Target, the TGS domain of threonine--tRNA ligase from Acidobacterium capsulatum: KQIQVTLPDGTVKTFPAGTTPFQVAESISPRLAQAAVVARIQTTQPAAATVTAGSEADSKTASEAAMYSAADPGAPRLVDLSTPLEEDVQLALLT

Starting antibody Fv: VH: EVQLVQSGAEVKKPGESLKISCKGSGYTFTNYYIGWVRQMPGKGLEWMGMIYPGSSVTYYSEKFKVQVTISADKSISTAYLQWSSLKASDTAMYYCARTFGFQSPLMLYWGQGTLVTVSS VL: DIVMTQTPLSLSVTPGQPASISCRSSQSLLLIYDINFLHWYLQKPGQSPQLLIYEASDRASGVPDRFSGSGSGTDFTLKISRVEAEDVGVYYCMQSYQTPPTFGQGTKVEIK

Predicted complex (target, then binder):
């Protein structure tokens, strides 16, 4: 129901699930809300979550392989400002 | 047009309870904080707290945390400020304000104020 | 809490002359995206406060361009290039950098 949004400076803000990057911008600043054009999000840290691929042990190796995969679910991606955020993300608002 | 309309002036005695209201219109009530600001006679502005009506999450200034309760009824787009036991020192003008944007603390639209007079 | 200090606390200005109000915060209000979380309000006699300047330098909708804000970090200034009768009231700076938001003491501007 609630999600945590981590900003580039490490600040964590809590929002209802479904909150958009535009609404996050509004929560920070009117200037930012007017200037932002797109958001970059990252829902998982593959390097930090490298244990997933090697749930069995080899977390460092899995992290490096994930880094080179185009299908990496934790890779940063660009979304428009109206995209609902449904899970915890790292978010950067791009102007 | 965004409007905040507050309930009328109150004259009360110490020890009485009071609940004043702030009705928002012209916007989606549940998407913005409503803040409350006190102004004692001849004094400056003091932020008391705010509520996000969409989730009822409420923040208080430490000074006011045990003195007042902030609430909202989203079915009638109304925020409230209430005291269980008024003191003479609660005599003041009380403003509600809607913030600039989604969950923003920047107050942009203000109600007309509610004068509360507490005297024995 | 962040303490906001305004100077002067009272200002008497001849119509048509400039006015300048200073606001100093007890800590920097500058954060990511180069945003200063410092705002200016005007409360005209008998009225609710109204937002004049947000984020140090941006005028709110409908605010005349004779009002300007400047400064960064801990030191901020509101200027009125030519004071008019309708500008009378109390001016407050306010920080929204952290909870609780706090106001300066106010600067009363009068026409002499």

The site centred on target residues E26 to L32, flanked by F15 and L93, and was engaged mainly by CDR-H3, CDR-L1 and CDR-L2. Numbering is sequential within each chain. All structures and binding effects described here were computed, not measured. Each round modified the best design so far, termed the reference.

## Round 1

Light-chain F37M replaced a CDR-L1 ring resting against target I28. The variant was predicted to outperform the reference and was kept. Methionine retained that contact, perhaps fitting more easily through its flexibility, and heavy-chain F100 reached target E26, although CDR-L2 lost some contacts.

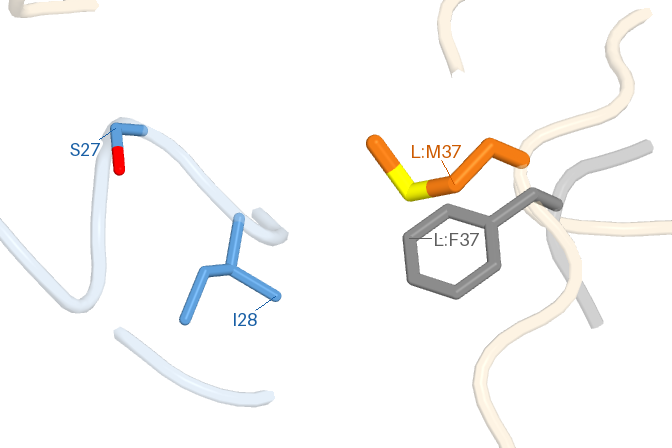
Light-chain F37M beside target S27 and I28, with the old side chain gray, the new orange and the target blue. Here and below, any dashes link polar atoms that lie close in one sampled model; the discussion ignores those that don't recur across predictions.

## Round 2

Heavy-chain Q103K/P105T/L108A in CDR-H3 accompanied light-chain P101L in CDR-L3. Only Q103 had consistently touched the target, at F15. Together these boosted predicted binding and were carried forward. Heavy-chain K103 kept that packing and hydrogen-bonded to the target T14 backbone, while neighbouring S104 met target S27. Lysine's long reach may have helped, but no replacement was tested alone.

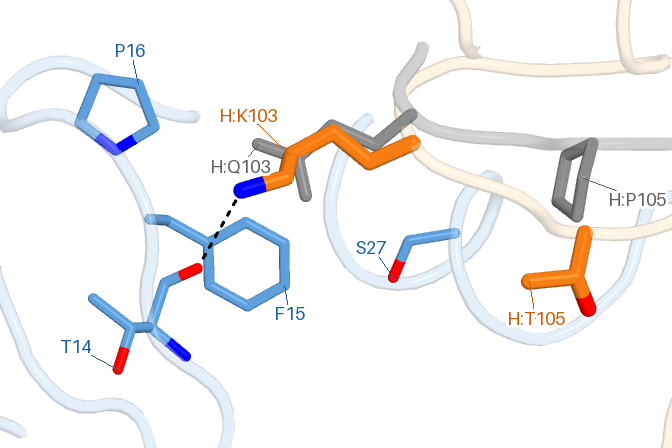
Heavy-chain Q103K/P105T with target T14, F15, P16 and S27.

## Round 3

Heavy-chain F102H was paired with light-chain Y33L. F102 had lain against target F15, Q23 and E26, with a backbone bond to S27; Y33 had covered target L32 and L93, bonding to the latter's backbone. The pair seemed to hurt modelled binding severely and was discarded. No reliable pose emerged, possibly because both positions lost aromatic surface.

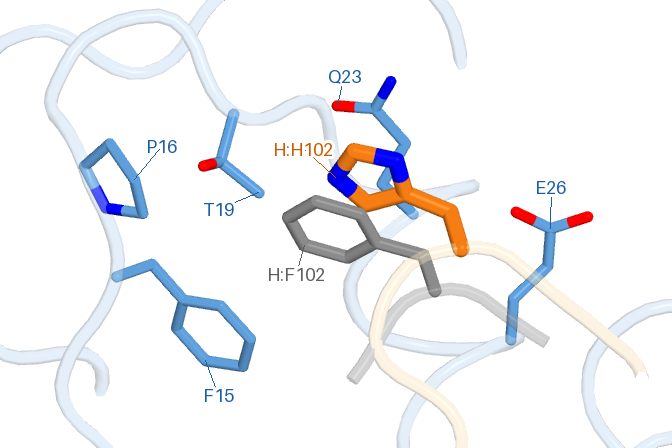
Heavy-chain F102H with target F15, Q23 and E26.

## Round 4

Heavy-chain K103M joined light-chain I32R/E55N/D58A. K103 had contacted target T14 and F15, I32 had touched target D9, and both acids had formed salt bridges with target R31. The variant performed far worse than the reference in prediction and was dropped. Its placement was uncertain; losing both charge partners of R31 was one plausible cause.

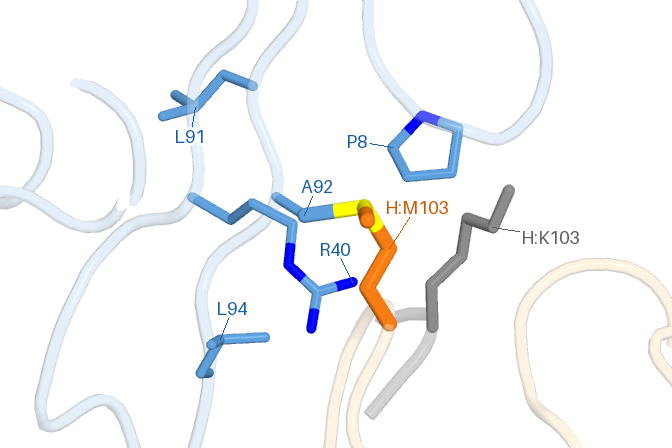
Heavy-chain K103M, with the reference superposed on the variant's pose, and target P8, R40 and A92.

## Round 5

Light-chain D58Y removed a CDR-L2 salt bridge to target R31. It did not appreciably alter predicted binding, so D58 stayed. Tyrosine lay against the arginine and hydrogen-bonded to it, which may have compensated while light-chain E55 still supplied a negative charge.

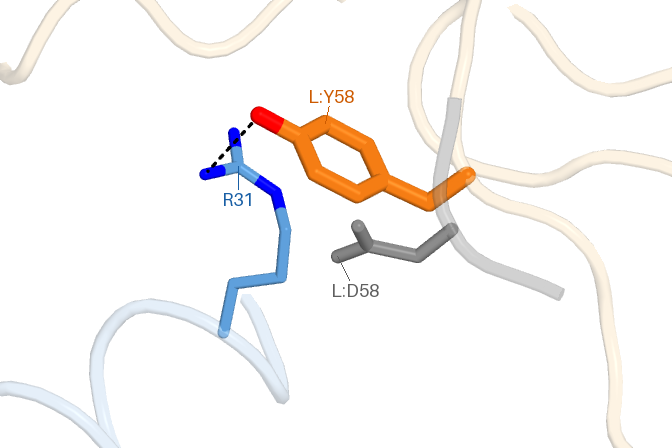
Light-chain D58Y with target R31.

## Round 6

Heavy-chain F102K replaced the ring lying against target F15, Q23 and E26. This seemed to damage computed binding greatly and was rejected. The complex could not be modelled reliably, suggesting that a flexible cation could not substitute for the ring, even near an acidic residue.

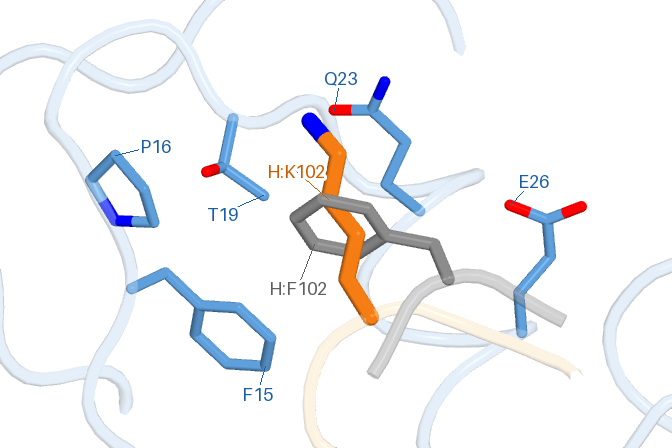
Heavy-chain F102K with target F15, Q23 and E26.

## Round 7

Heavy-chain G101R accompanied light-chain L31Y/D34Y/I35M. The first three positions had grazed target E26, I28 and R31, respectively, while I35 had contacted target S29 and L32. The variant was predicted to fall far below the reference and was discarded. No dependable arrangement was found; the added bulk may have crowded the interface.

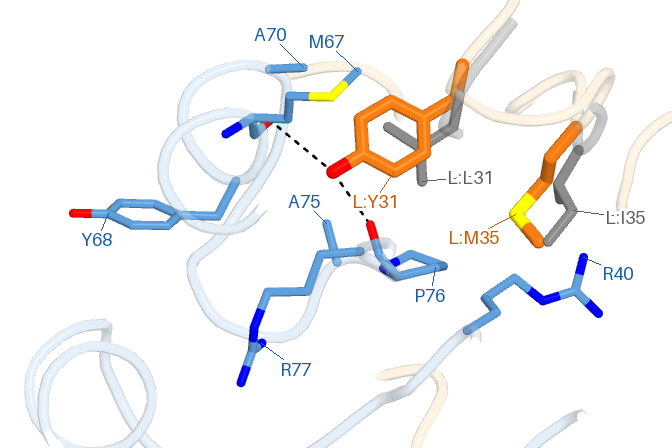
Light-chain L31Y/I35M, with the reference superposed on the variant's pose, and target R40, M67 and Y68.

## Round 8

Light-chain I35Y/Y54G altered the CDR-L1 contact with target S29 and L32 and a framework contact with target P30. The pair reduced predicted binding and was not kept. Y35 added packing against target R31 and a bond to the L32 backbone, but G54 merely brushed R31. Heavy-chain L106 also left target P30, so uncovering that proline may have outweighed the gains.

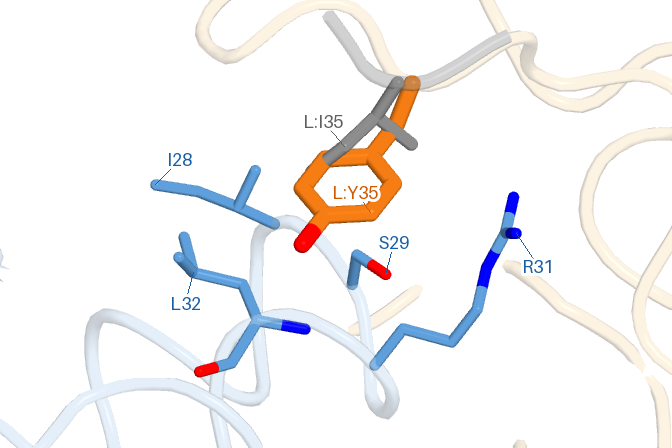
Light-chain I35Y with target I28, S29, R31 and L32.

## Round 9

Light-chain M37L/Y97F changed a residue by then only skimming target I28 and a CDR-L3 residue without persistent contact. This seemed to hurt modelled binding, and the reference stood. Neither position changed its contacts, although heavy-chain S104 left target S27. The cause remained unclear.

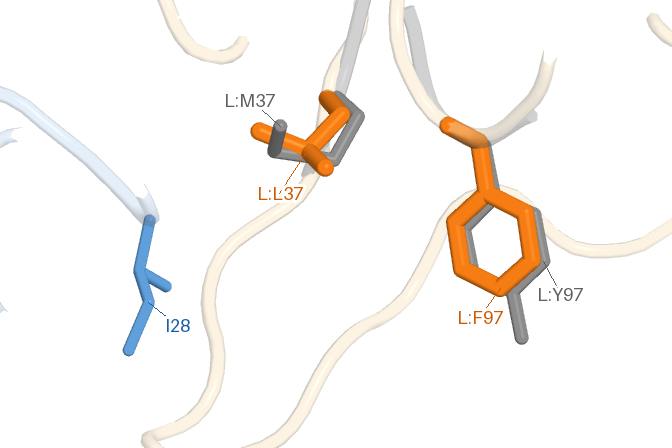
Light-chain M37L/Y97F with target I28.

## Round 10

Light-chain L31N replaced a CDR-L1 leucine at the edge of target I28. The variant performed better in prediction and became the reference. Asparagine remained equally peripheral, while light-chain Y33 shifted from target L93 to I28 and light-chain I35 met target R31. Any benefit was probably indirect.

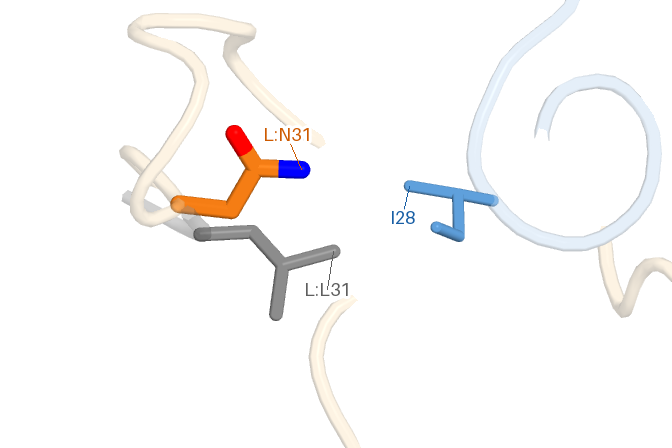
Light-chain L31N with target I28.

## Round 11

Heavy-chain F100V and light-chain N31F changed residues that had rested on target P30 and grazed I28, respectively. Together they boosted computed binding and were retained. Valine kept the proline contact, F31 settled against target I28, and light-chain Y33 returned to target L93. Better hydrophobic coverage of I28 was a plausible contributor, though not isolated.

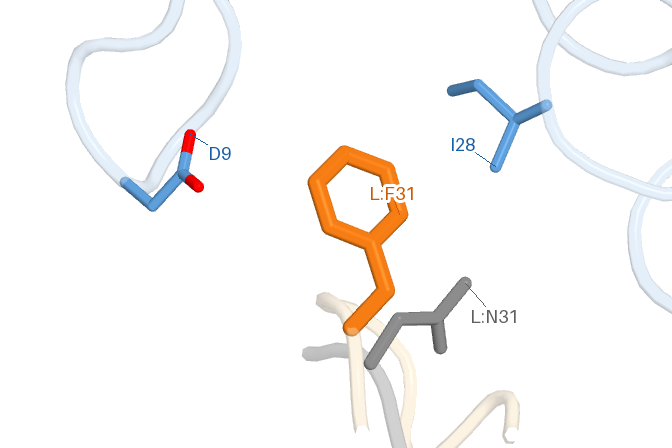
Light-chain N31F with target D9 and I28.

## Round 12

Heavy-chain V57E altered a CDR-H2 position lacking stable target contact. It seemed to help predicted binding and was adopted. Glutamate only just reached target Q2. A polar residue may have suited this rim, but so faint a contact explained little.

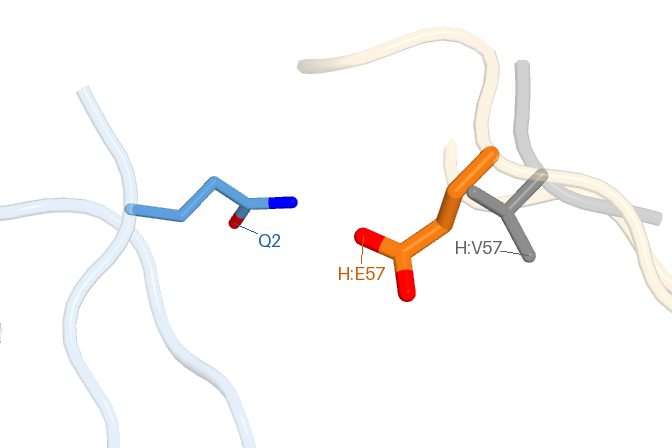
Heavy-chain V57E with target Q2.

## Round 13

Light-chain M37W/E55Q/D58Q enlarged a residue bordering target I28 and neutralised both salt-bridge partners of target R31. The variant was predicted to perform far worse than the reference and was rejected. No trustworthy pose remained. As in round 4, charge loss was a likely factor, although tryptophan might also have clashed.

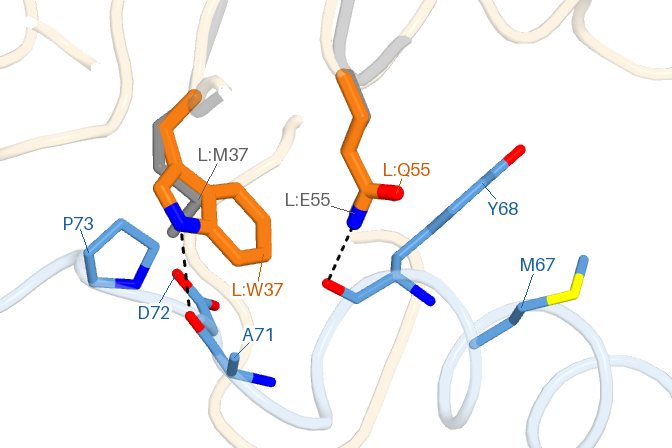
Light-chain M37W/E55Q, with the reference superposed on the variant's pose, and target M67, Y68 and D72.

## Round 14

Heavy-chain Y33H/V100K accompanied light-chain Y97L. Only V100 had maintained a target contact, with P30. The set slightly boosted predicted binding and was kept. Lysine still lay against the proline, presumably through its aliphatic stem, and the other two stayed clear of the target. The contacts did not explain the small gain.

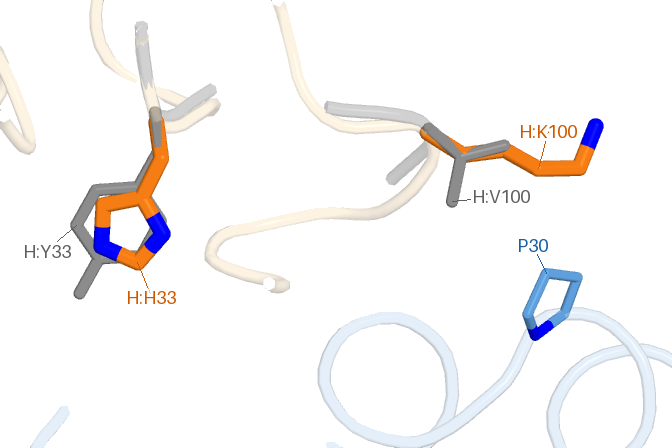
Heavy-chain Y33H/V100K with target P30.

## Round 15

Heavy-chain K100F restored the original ring where lysine had touched target P30. It seemed not to matter for computed binding, and K100 stayed. The proline contact persisted and a few others appeared elsewhere, suggesting that either side chain offered enough nonpolar surface.

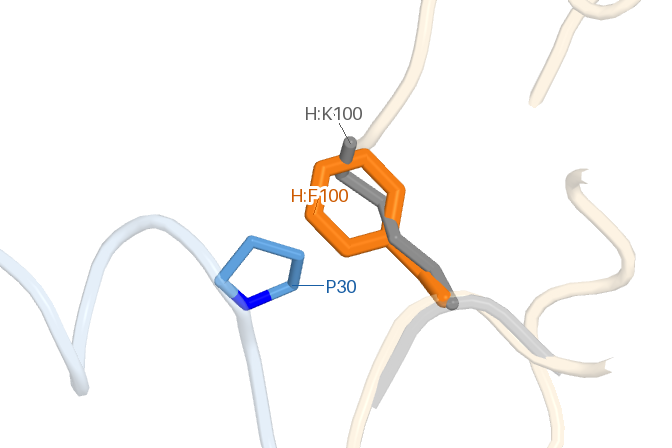
Heavy-chain K100F with target P30.

## Round 16

Heavy-chain K100F/M107L joined light-chain F31N/D34G. K100 had contacted target P30, F31 target I28 and D34, faintly, target R31; M107 had no lasting contact. The variant was predicted to perform on par with the reference and was not adopted. F100 held the proline, N31 loosened from I28, and L107 and G34 made no regular contact. Light-chain Y33 again moved from target L93 to I28, perhaps compensating.

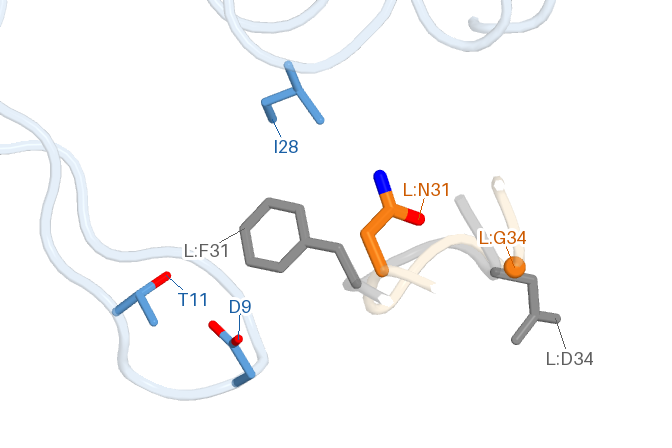
Light-chain F31N/D34G with target D9, T11 and I28.

## Round 17

Heavy-chain H33T in CDR-H1 and light-chain T99L in CDR-L3 replaced residues without sustained target contact. They left predicted binding essentially unaltered and were not retained. Some contacts shifted elsewhere, but neither new residue engaged the target, which probably limited their effect.

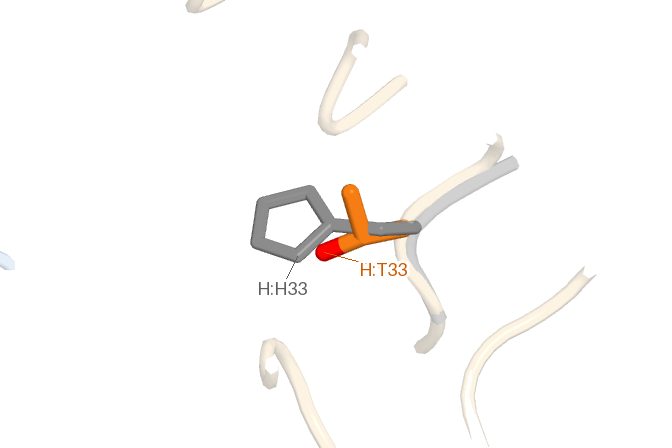
Close-up of heavy-chain H33T.

## The design and its interface

The best design, from round 14, was predicted to bind far better than the start. It carried heavy-chain Y33H/V57E/F100K/Q103K/P105T/L108A and light-chain L31F/F37M/Y97L/P101L.

Its sequence: VH: EVQLVQSGAEVKKPGESLKISCKGSGYTFTNYHIGWVRQMPGKGLEWMGMIYPGSSETYYSEKFKVQVTISADKSISTAYLQWSSLKASDTAMYYCARTKGFKSTLMAYWGQGTLVTVSS VL: DIVMTQTPLSLSVTPGQPASISCRSSQSLLFIYDINMLHWYLQKPGQSPQLLIYEASDRASGVPDRFSGSGSGTDFTLKISRVEAEDVGVYYCMQSLQTPLTFGQGTKVEIK

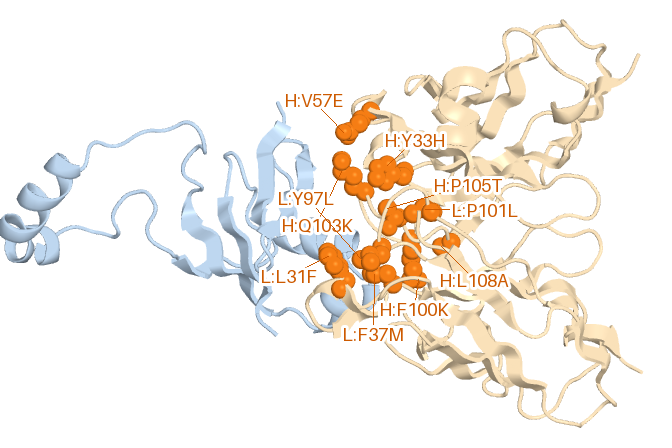
The final complex, with the target pale blue, the binder pale orange and side chains differing from the start as orange spheres.

The predictions favored phenylalanine at heavy-chain 102, against target F15, Q23 and E26, and negative charge beside target R31. With light-chain E55 present, light-chain 58 could be aspartate or tyrosine. Target P30 appeared to want nonpolar cover from light-chain Y54 and heavy-chain L106, whereas heavy-chain 100 accepted phenylalanine, valine or lysine.

The preferred design also placed heavy-chain K103 at the target T14 backbone, light-chain Y33 over target L32 and L93, and heavy-chain E57 at the rim. Near target I28, the predictions favored methionine at light-chain 37 and allowed phenylalanine or asparagine at light-chain 31. They disfavored lysine at heavy-chain 102 and, on the evidence of combined replacements only, neutralising both CDR-L2 acids, removing the light-chain Y54 ring or adding several bulky residues around the site.